The target was a SAM-dependent methyltransferase from *Sneathiella*, an enzyme of the class that moves methyl groups from S-adenosylmethionine onto other molecules. The chain shown may be one domain of it. The binder was a minibinder of 69 residues. Every structure and every outcome below was computed, not measured, so each statement about binding is a prediction read from models.

Target sequence: MNALSPWIAAHLSRIPFTGPVLDVACGAGRHSLALCAREHRVIAIDKDTDTIAAHGHVPGLTILTADLEAAHWPFRPQSFAGIIVVNYLWRPLFPGLAKALQPGGVLLYDTFMRGNERFGRPRNPDFLLKPGELRQAFETSLETLDYFEGDVELPKPACRQMIAARKPLYPKVV

Starting binder sequence: MRSDDELEEYKRRLLAKMRRIAAAAGMIVIVIDPDDDDSFVLMQVPREMNEADEARAREVQRLFKGYPQ

Co-folded model of the target and the binder:
Amino acid sequence: MNALSPWIAAHLSRIPFTGPVLDVACGAGRHSLALCAREHRVIAIDKDTDTIAAHGHVPGLTILTADLEAAHWPFRPQSFAGIIVVNYLWRPLFPGLAKALQPGGVLLYDTFMRGNERFGRPRNPDFLLKPGELRQAFETSLETLDYFEGDVELPKPACRQMIAARKPLYPKVV
Amino acid sequence: MRSDDELEEYKRRLLAKMRRIAAAAGMIVIVIDPDDDDSFVLMQVPREMNEADEARAREVQRLFKGYPQ
């Protein structure tokens, strides 16, 4: 089995079983499969789903093909117990990610940031997070549970930014 | 210039065509927001859907904000 993001692996247990988990830009589906193995119901979405679909029937896995950069965020608010985003950056999605979490739901985000050009692709600034960007993007709507940014060695050398954040169980009062 | 009725019929025919193409590829079309120009996603389904597959499809449809039954 190919290795998960170490960030996702370290924080999977934070995701409650109160609803489905969304895997955004799921690619080959490694995180979706790991979530399904933990008996989560998973909605995996990507513009190209040929690779993940090649796994055949996987209990608890639903595969959706859509271009999230070409459409408005489609999901009802408070629909997901968890949302996973790995190696994908489309900033117009950020508000939808926060809205779509249930109270108590968890966002796990892990992708490349400024500084990665020292190691390889992506090098285009449009695909690289700015310092602090994920924390700043979500701090008004979600509680940061854990955060890291900087150089990592595994699974390969890169500069990455990572957040685990949870939607409060109750809306802020007053 | 098309009337509103002619535009709605055109959209209906286009959706029906997309559903036939999707079905040939093992997918169903889910309309997700009629206010957003009838945007949609494709859902992978087994070649021969049983009642459990259809129930899963309906459960997925309820995740989208604009989808009518």
């Amino acid at each position: 089995m190919n290795a998960l993001s170490p960030w996702i692996a370290a924080h999977l247990s934070r995701i409650p079983f109160t609803g489905p988990v969304l895997d955004v830009a799921c690619g080959a589906g490694r995180h979706s499969l790991a979530l399904c193995a933990r008996e989560h119901r998973v909605i995996a979405i990507d513009k190209d789903t040929d690779t993940i679909a090649a796994h055949g029937h996987v209990p608890g896995l639903t595969i959706l093909t859509a271009d999230l950069e070409a459409a408005h965020w489609p999901f009802r608010p408070q629909s997901f117990a968890g949302i996973i985003v790995v190696n994908y950056l489309w900033r117009p999605l950020f508000p939808g990610l926060a809205k779509a979490l249930q109270p108590g739901g968890v966002l796990l985000y892990d992708t490349f940031m400024r500084g990665n050009e020292r190691f390889g692709r992506p090098r285009n600034p449009d695909f690289l997070l700015k310092p602090g960007e994920l924390r700043q993007a979500f701090e008004t709507s979600l509680e940061t549970l854990d955060y890291f940014e900087g150089d990592v060695e595994l699974p390969k050398p890169a500069c990455r930014q990572m957040i685990a954040a949870r939607k409060p169980l109750y809306p802020k009062v007053v | 210039m098309r009337s509103d009725d002619e535009l709605e019929e055109y959209k209906r025919r286009l959706l029906a065509k997309m559903r036939r193409i999707a079905a040939a590829a093992g997918m169903i079309v889910i309309v997700i927001d009629p206010d957003d120009d009838d945007s949609f996603v494709l859902m992978q389904v087994p070649r021969e859907m049983n009642e459990a597959d259809e129930a899963r499809a309906r459960e997925v449809q309820r995740l989208f904000k604009g989808y009518p039954q």

The site combined two target strands, R41 to I43 and L61 to A66, with helix residues D50, A53 and A54 and loops that included G56 to G60 and A70 to F80. It was largely nonpolar, with charge at R41 and D50 and an aromatic patch around W73 and F75.

The starting binder met this site with its second strand and second helix. Strand residues V41 to Q44 ran along the target's L61 to A66 strand, where L42 and Q44 made backbone-to-backbone hydrogen bonds with T65 and I63. On the helix, E59 formed a salt bridge with target R41, and L63 sat against target I43 and F80. In the loop after it, F64 and K65 covered P74 and its neighbors.

### Trial 1: E59K with R62T

Should E59K and R62T be adopted together, the target is predicted to be held much more weakly. The running best stayed as it was. Both residues sat on the binder's second helix. E59 had paired with target R41 through a salt bridge, while the backbone of R62 had hydrogen-bonded to target R76. The model gave no trustworthy placement for either new residue, so their contacts could not be read. A likely reason is charge: lysine would set a positive group against the positive R41. The pair alone could not show how much R62T mattered.

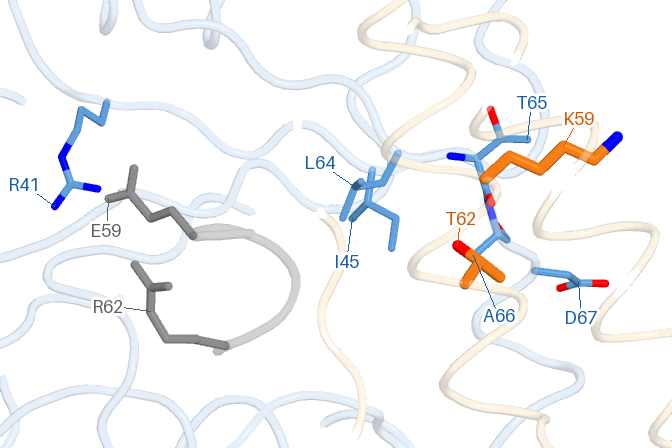
E59K and R62T laid onto the earlier design's pose, with old side chains in gray, new ones in orange and target residues including R41, L64 and T65 in blue. These views use one predicted model apiece and draw its polar contacts as dashes; some don't hold up in repeat predictions, and the text doesn't count them.

### Trial 2: R56L with L63I

Predicted log entry: mut=R56L+L63I vs ref=the running best -> about equivalent. The mutations were not carried forward. R56, on the second helix, had only grazed target G60, L61 and T62; L56 settled against R41 and G60. Further along the helix, I63 gave up I43 but kept F80, added F75 and S79, and retained the backbone hydrogen bond with R76. Elsewhere, V41 gained L64 and P74, and P46 gained H57. Leucine and isoleucine are similar in size and both nonpolar, which probably explains why position 63 accepted the swap, though the two mutations were not separated.

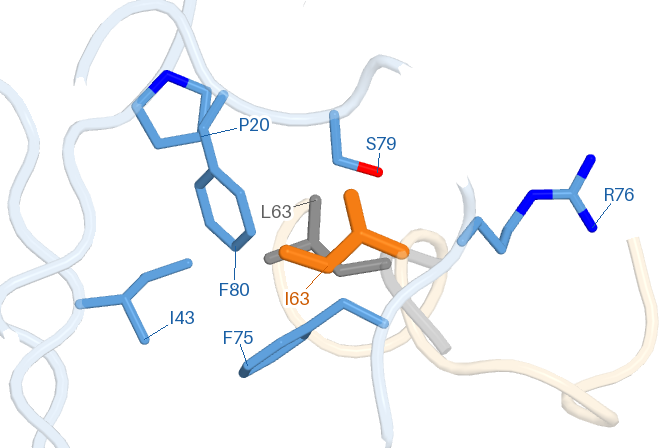
L63I beside target residues I43, F75, S79 and F80.

### Trial 3: L63T

In the L63T variant, the interaction with the target was predicted to be greatly weakened. The running best was kept. L63 had packed against target I43 and F80 while its backbone bonded to that of R76. With threonine there, the model no longer offered a reliable pose. Threonine is smaller and more polar than leucine, so the likely cost was lost nonpolar contact with I43 and F80.

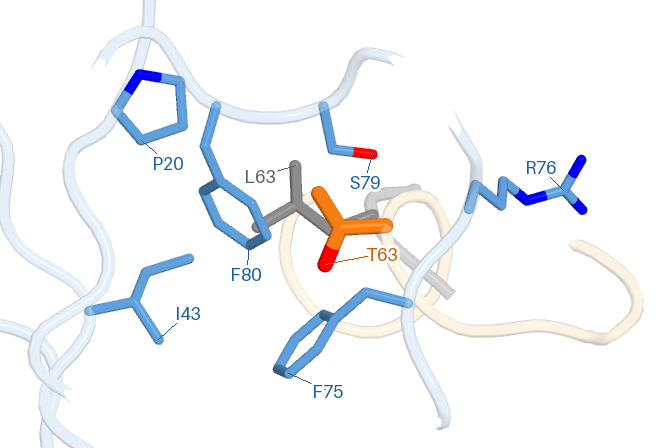
L63T beside target residues I43, R76 and F80.

### Trial 4: E59K

Should E59K be adopted, the target is predicted to be held much more weakly. The running best did not change. This was the charge swap from trial 1 without R62T, and it was enough by itself to produce a large predicted loss. E59 had made the salt bridge with target R41; K59 had no dependable placement. Like charges repel, so lysine facing R41 remains the simplest inference. The contribution of R62T stayed unresolved.

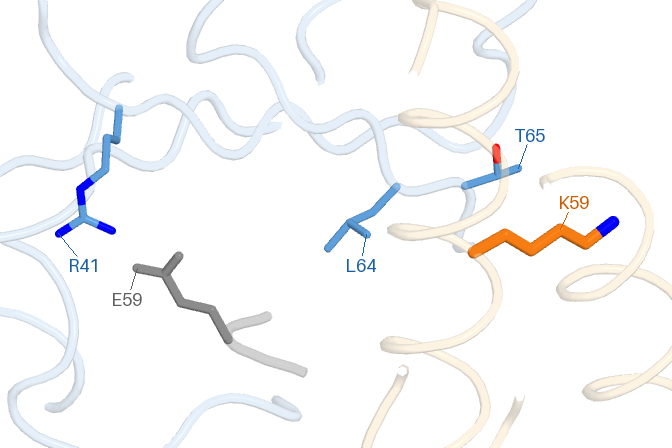
E59K laid onto the earlier design's pose, near target residues R41, L64 and T65.

### Trial 5: M27S with F64W

Predicted log entry: mut=M27S+F64W vs ref=the running best -> worse. Neither mutation was carried forward. M27, on the first strand, had made marginal contact with target T65, and S27 made none that held. In the loop after the second helix, W64 still covered P74 and F75 but lost the backbone hydrogen bond to R76. K17 gained a hydrogen bond to the backbone of target K47, and R20 a salt bridge with D50, while I32 lost P74, V60 lost T62 and L63 lost I43. The larger tryptophan may have disturbed its surroundings, but the paired mutations do not assign the blame.

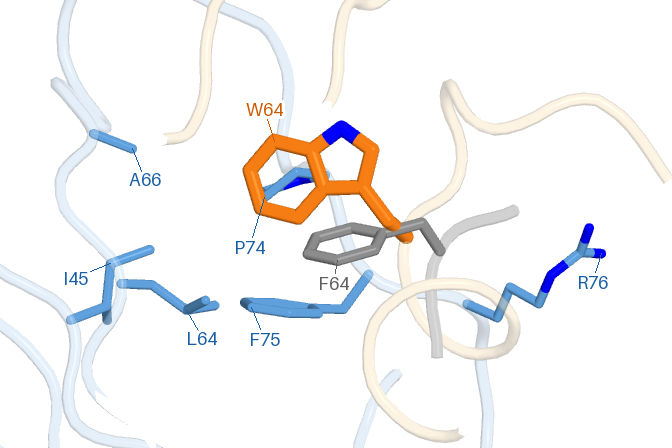
F64W beside target residues P74, F75 and R76.

### Trial 6: L63K with K65N

In the variant carrying L63K and K65N, the interaction with the target was predicted to be greatly weakened. The running best was retained. L63 had filled the nonpolar spot by I43 and F80. K65, in the following loop, had used its side chain to hydrogen-bond to the backbone of W73, had bonded to P74 backbone to backbone, and had lain against P74 and R76. Neither replacement was placed with confidence. A charged lysine among nonpolar residues is a plausible cause, though K65N changed at the same time.

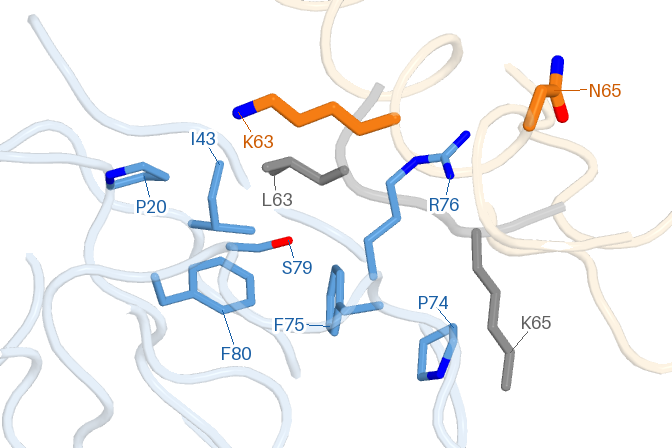
L63K and K65N laid onto the earlier design's pose, near target residues I43, P74, R76 and F80.

### Trial 7: A25N

Should A25N be adopted, the target is predicted to be held more tightly. This variant became the running best. Position 25 lay near the end of the first helix and had no lasting contact with the target, either as alanine or as asparagine. Elsewhere, I32 lost its packing on P74 and V60 lost T62. The contacts therefore do not explain the gain.

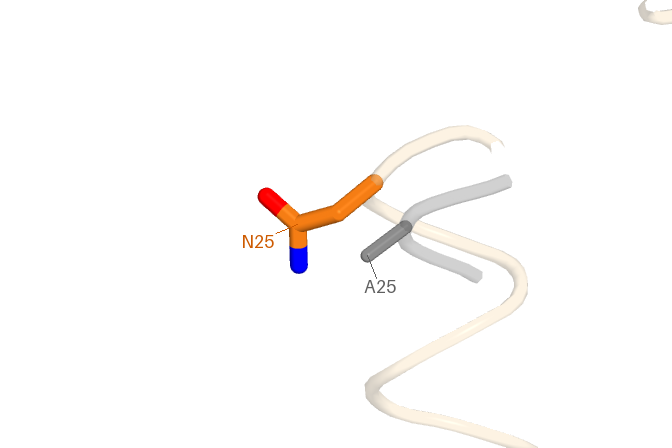
A25N, with no target residue close enough to be drawn.

### Trial 8: L42A

Predicted log entry: mut=L42A vs ref=the running best -> much worse. The design with N25 stayed in place. L42 sat on the second strand, and its backbone hydrogen bond with that of target T65 survived the change to alanine. Around it, I32 regained P74 and V60 regained T62, but Q44 lost A53, V60 lost L64 and L63 lost F75. With the backbone bond intact, the loss probably came from the much smaller side chain, although L42 showed no side-chain contact with the target that would prove it.

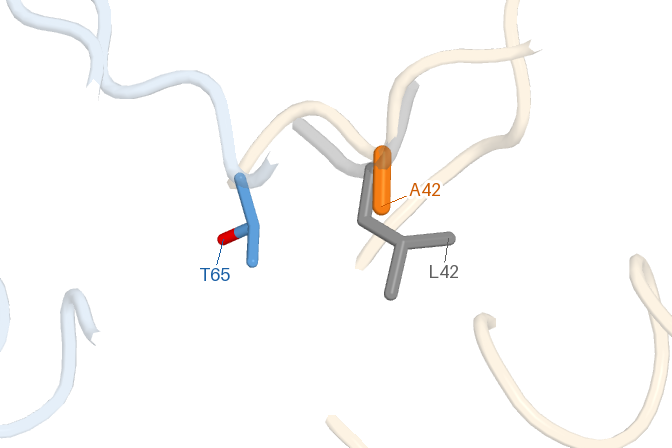
L42A beside target residue T65.

### Trial 9: F64E

In the F64E variant, the interaction with the target was predicted to be greatly weakened. The running best was kept. F64 had packed on target P74 and F75, and its backbone had hydrogen-bonded to R76. No credible pose emerged for the glutamate. The likely reason is polarity: a charged side chain replaced an aromatic one next to proline and phenylalanine.

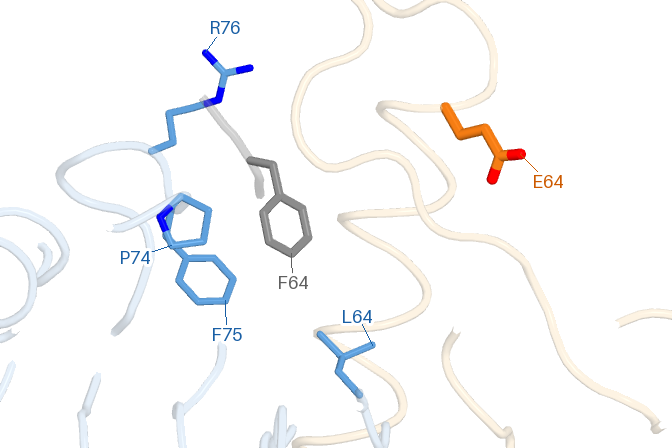
F64E laid onto the earlier design's pose, near target residues L64, P74, F75 and R76.

### Trial 10: L63W

Should L63W be adopted, the target is predicted to be held much more weakly. The running best did not change. L63 had packed on I43, F75 and F80. W63 kept I43 and the backbone bond with R76, but exchanged F75 and F80 for P20 and S79. Q44 also gained a hydrogen bond to T49. Tryptophan is nonpolar enough for this spot, so its bulk is the more likely problem.

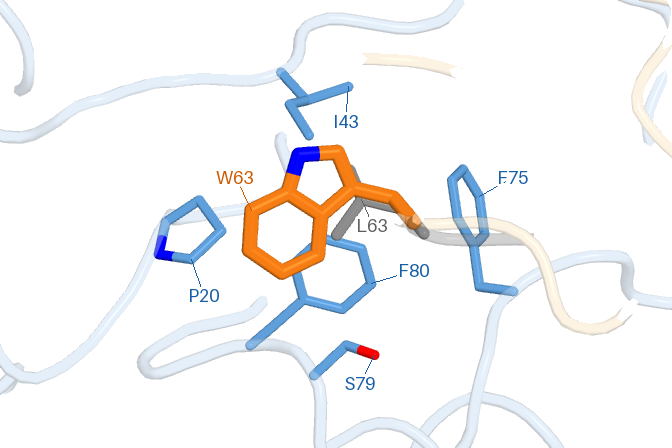
L63W beside target residues P20, I43, F75, S79 and F80.

### Trial 11: M27L

Predicted log entry: mut=M27L vs ref=the running best -> better. L27 was carried forward. On the first strand, M27 had made only slight contact with target T65, and L27 had no lasting contact at all. Nearby changes were mixed: I32 regained P74 and V60 gained I43 and T62, while Q44 lost A53, V60 lost L64 and L63 lost F75. Leucine's own contacts do not account for the improvement.

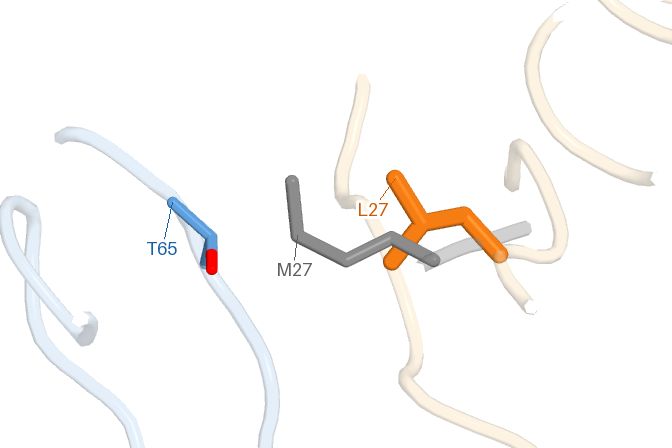
M27L beside target residue T65.

### Trial 12: F64E with K65R

In the variant carrying F64E and K65R, the interaction with the target was predicted to be greatly weakened. The running best stayed. F64 had packed on L64, P74 and F75. K65 had hydrogen-bonded through its side chain to the backbone of W73, had bonded to P74 backbone to backbone, and had packed on P74 and F75. The new loop residues had no dependable placement. The glutamate's charge against nonpolar neighbors again offers a reason, since F64E had done similar predicted damage alone; the effect of K65R could not be told apart.

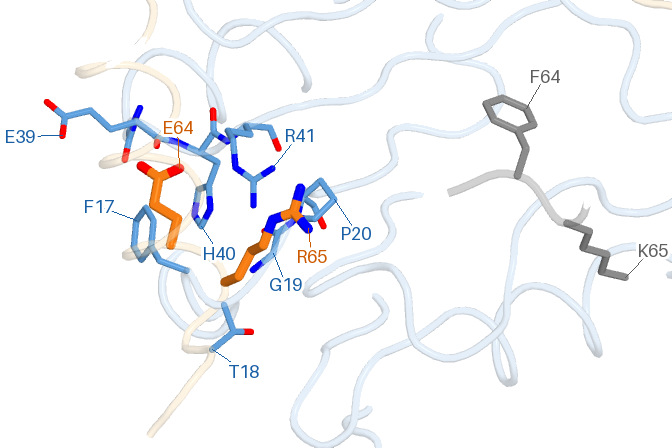
F64E and K65R laid onto the earlier design's pose, with target residues F17 to P20 and R38 to R41 drawn.

### Trial 13: V41L with L63W

Should V41L and L63W be adopted together, the target is predicted to be held much more weakly. Neither was carried forward. On the second strand, L41 kept A66 but lost L64. W63 kept P20, I43 and the backbone bond with R76, but lost F80. The first helix gained contacts, with K17 forming a salt bridge with D50, M18 reaching T65 and I21 reaching D50, while I32 and K65 lost their packing on P74. The bulk of tryptophan is again the likelier fault, as L63W alone had also been predicted to do great harm.

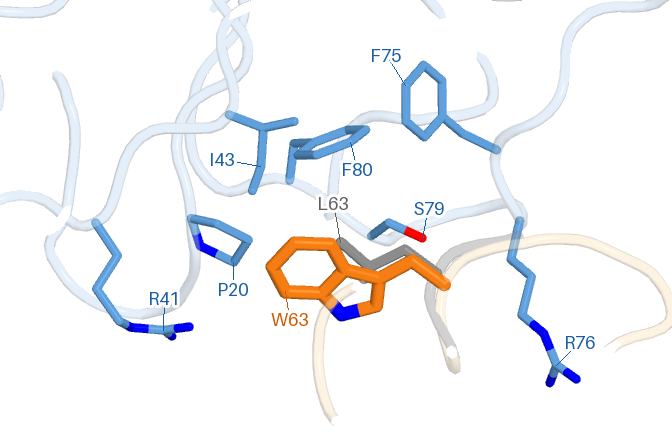
L63W beside target residues P20, I43, F75 and F80.

### Trial 14: L63E

Predicted log entry: mut=L63E vs ref=the running best -> much worse. The running best was unchanged. L63 had packed on P20, I43 and F80 beside its backbone bond with R76. The model could not place E63 reliably. A negative charge is poorly suited to a largely nonpolar spot, which is the probable reason.

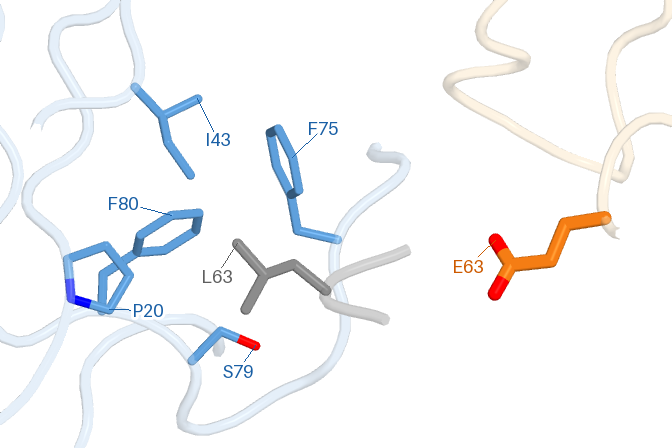
L63E laid onto the earlier design's pose, near target residues P20, I43, F75 and F80.

### Trial 15: F40Q with F64E

In the variant carrying F40Q and F64E, the interaction with the target was predicted to be greatly weakened. The running best held its place. F40, in the loop before the second strand, had only brushed T65 and A66, whereas F64 had packed on L64, P74 and F75. Neither new side chain had a trustworthy pose. The charge at position 64 is the likelier cause, given F64E alone, but F40Q was never tested separately.

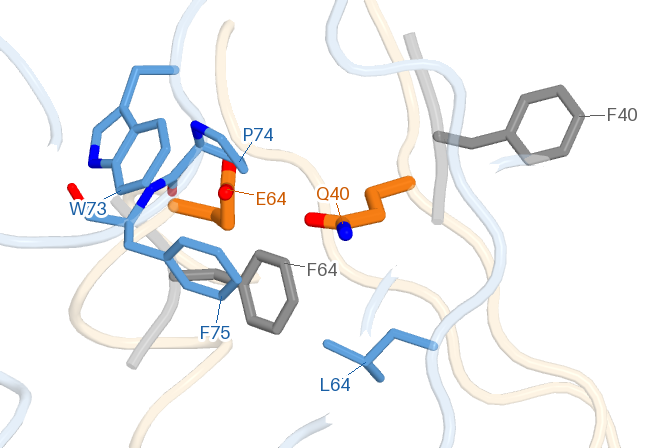
F40Q and F64E laid onto the earlier design's pose, near target residues L64, W73, P74 and F75.

### Trial 16: R56F with F64I

Should R56F and F64I be adopted together, the target is predicted to be held more tightly. Both were carried forward. R56 had no lasting contact on the second helix; F56 packed against P20, R41, V42, I43, G60 and T62. I64 kept F75 but lost L64, P74 and the backbone hydrogen bond to R76. D33 and D36 gained hydrogen bonds to H72, and D38 gained A70, while V41 lost A66 and L63 lost F80. The broad nonpolar surface of F56 probably helped, but the two mutations were not separated.

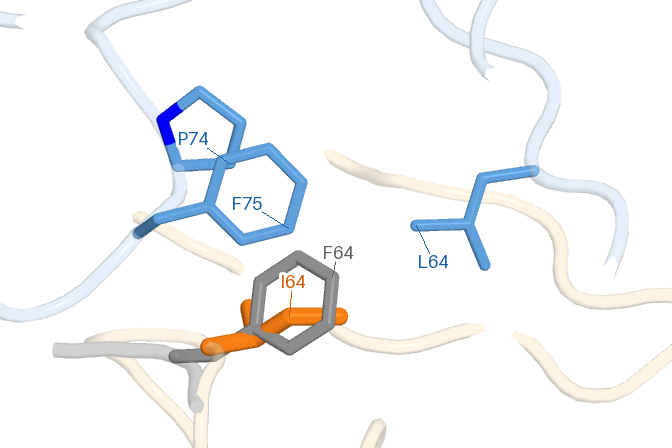
F64I beside target residues L64, P74 and F75.

### Trial 17: Q44K with E48K

Predicted log entry: mut=Q44K+E48K vs ref=the running best -> about equivalent. Neither was carried forward. On the second strand, K44 kept I63 and its backbone bond, then added T49, A53 and a salt bridge with D50. In the loop beyond, position 48 grazed H57 before and after. Lysine's positive charge suits D50, yet the added contacts brought no clear predicted gain, and nothing in the modelled interface says why.

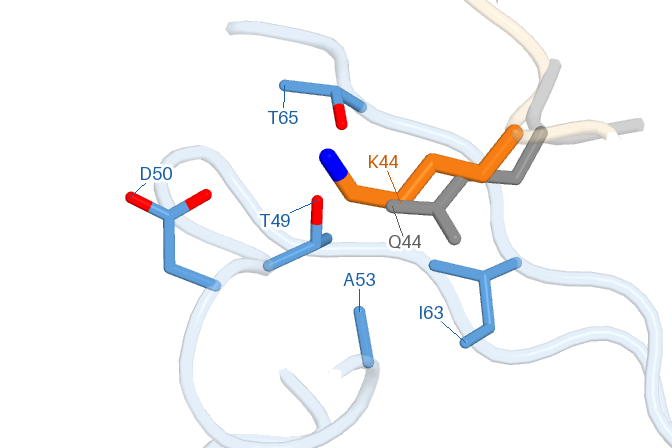
Q44K beside target residues T49, D50, A53 and I63.

### Trial 18: D35F with Q44M

In the variant carrying D35F and Q44M, the interaction with the target was predicted to be strengthened. Both mutations entered the running best. Position 35, in the loop between the strands, had no lasting contact as either residue. M44 kept I63 and the backbone bond and added A53. On the first helix, L14 gained T65, K17 a salt bridge with D50 and M18 T49; I32 lost P74 and D33 lost H72. Methionine's nonpolar side chain suits A53 and I63, a plausible contribution, but D35F was not isolated.

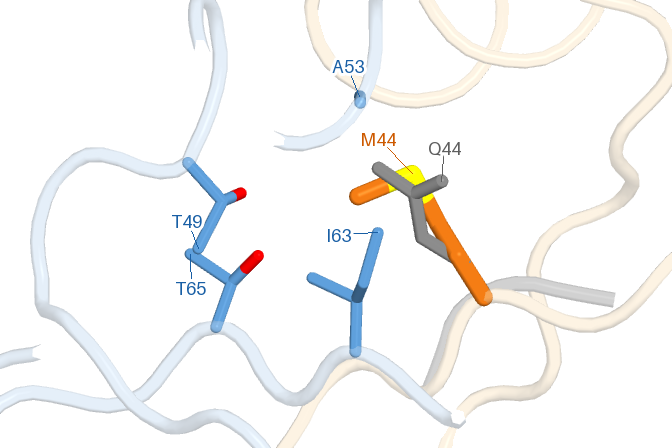
Q44M beside target residues T49, A53, I63 and T65.

### The final design

The design from trial 18 was the overall best, predicted to bind far better than the start. It carried A25N, M27L, D35F, Q44M, R56F and F64I. In its final model, N25 packed on A53 and A54, and L27 on A53 and G56, contacts not seen when those mutations first entered.

Final binder sequence: MRSDDELEEYKRRLLAKMRRIAAANGLIVIVIDPFDDDSFVLMMVPREMNEADEAFAREVQRLIKGYPQ

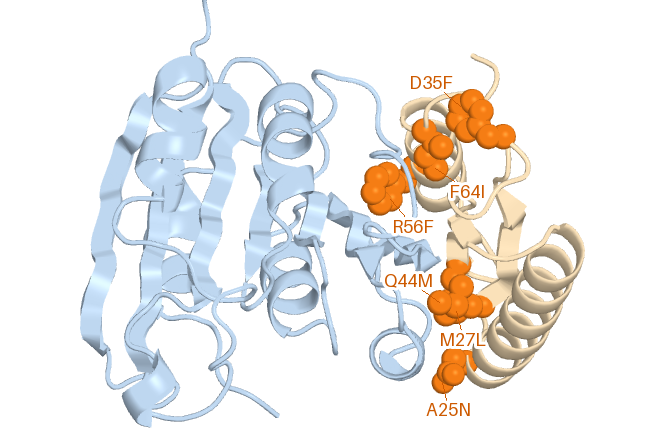
The whole final complex, with the target in pale blue, the binder in pale orange and the side chains that differ from the start as orange spheres.

### What this target wants from a binder

The predictions favored a binder whose second helix and second strand carry the interface. At position 59, keep a negative side chain for target R41; lysine was predicted to be very costly even alone. At position 63, use a mid-sized aliphatic residue. Leucine served throughout, and isoleucine was tolerated alongside R56L. Threonine, glutamate and tryptophan were each predicted to be very costly alone, as was lysine beside K65N, so avoid polarity, charge and excess bulk there.

Position 64 also needs a nonpolar side chain near P74 and F75. Phenylalanine served in the earlier designs, and isoleucine arrived in a design predicted to be better, together with R56F. Glutamate was predicted to do great harm alone, while tryptophan was tested only with M27S, in a design predicted to be weaker. At position 42, keep leucine: alanine was predicted to do great harm even with the backbone bond intact.

Position 56 appears to reward a large nonpolar residue that can cover R41, I43 and T62, though phenylalanine's benefit was never separated from F64I, and leucine with L63I brought no clear change. At position 44, methionine is favored with D35F, while lysine with E48K only held even. N25 and L27 each helped alone in the predictions, but their contacts at the time did not show why, so they are better kept than turned into general rules. R62 and K65 make contacts worth preserving, but neither was tested by itself.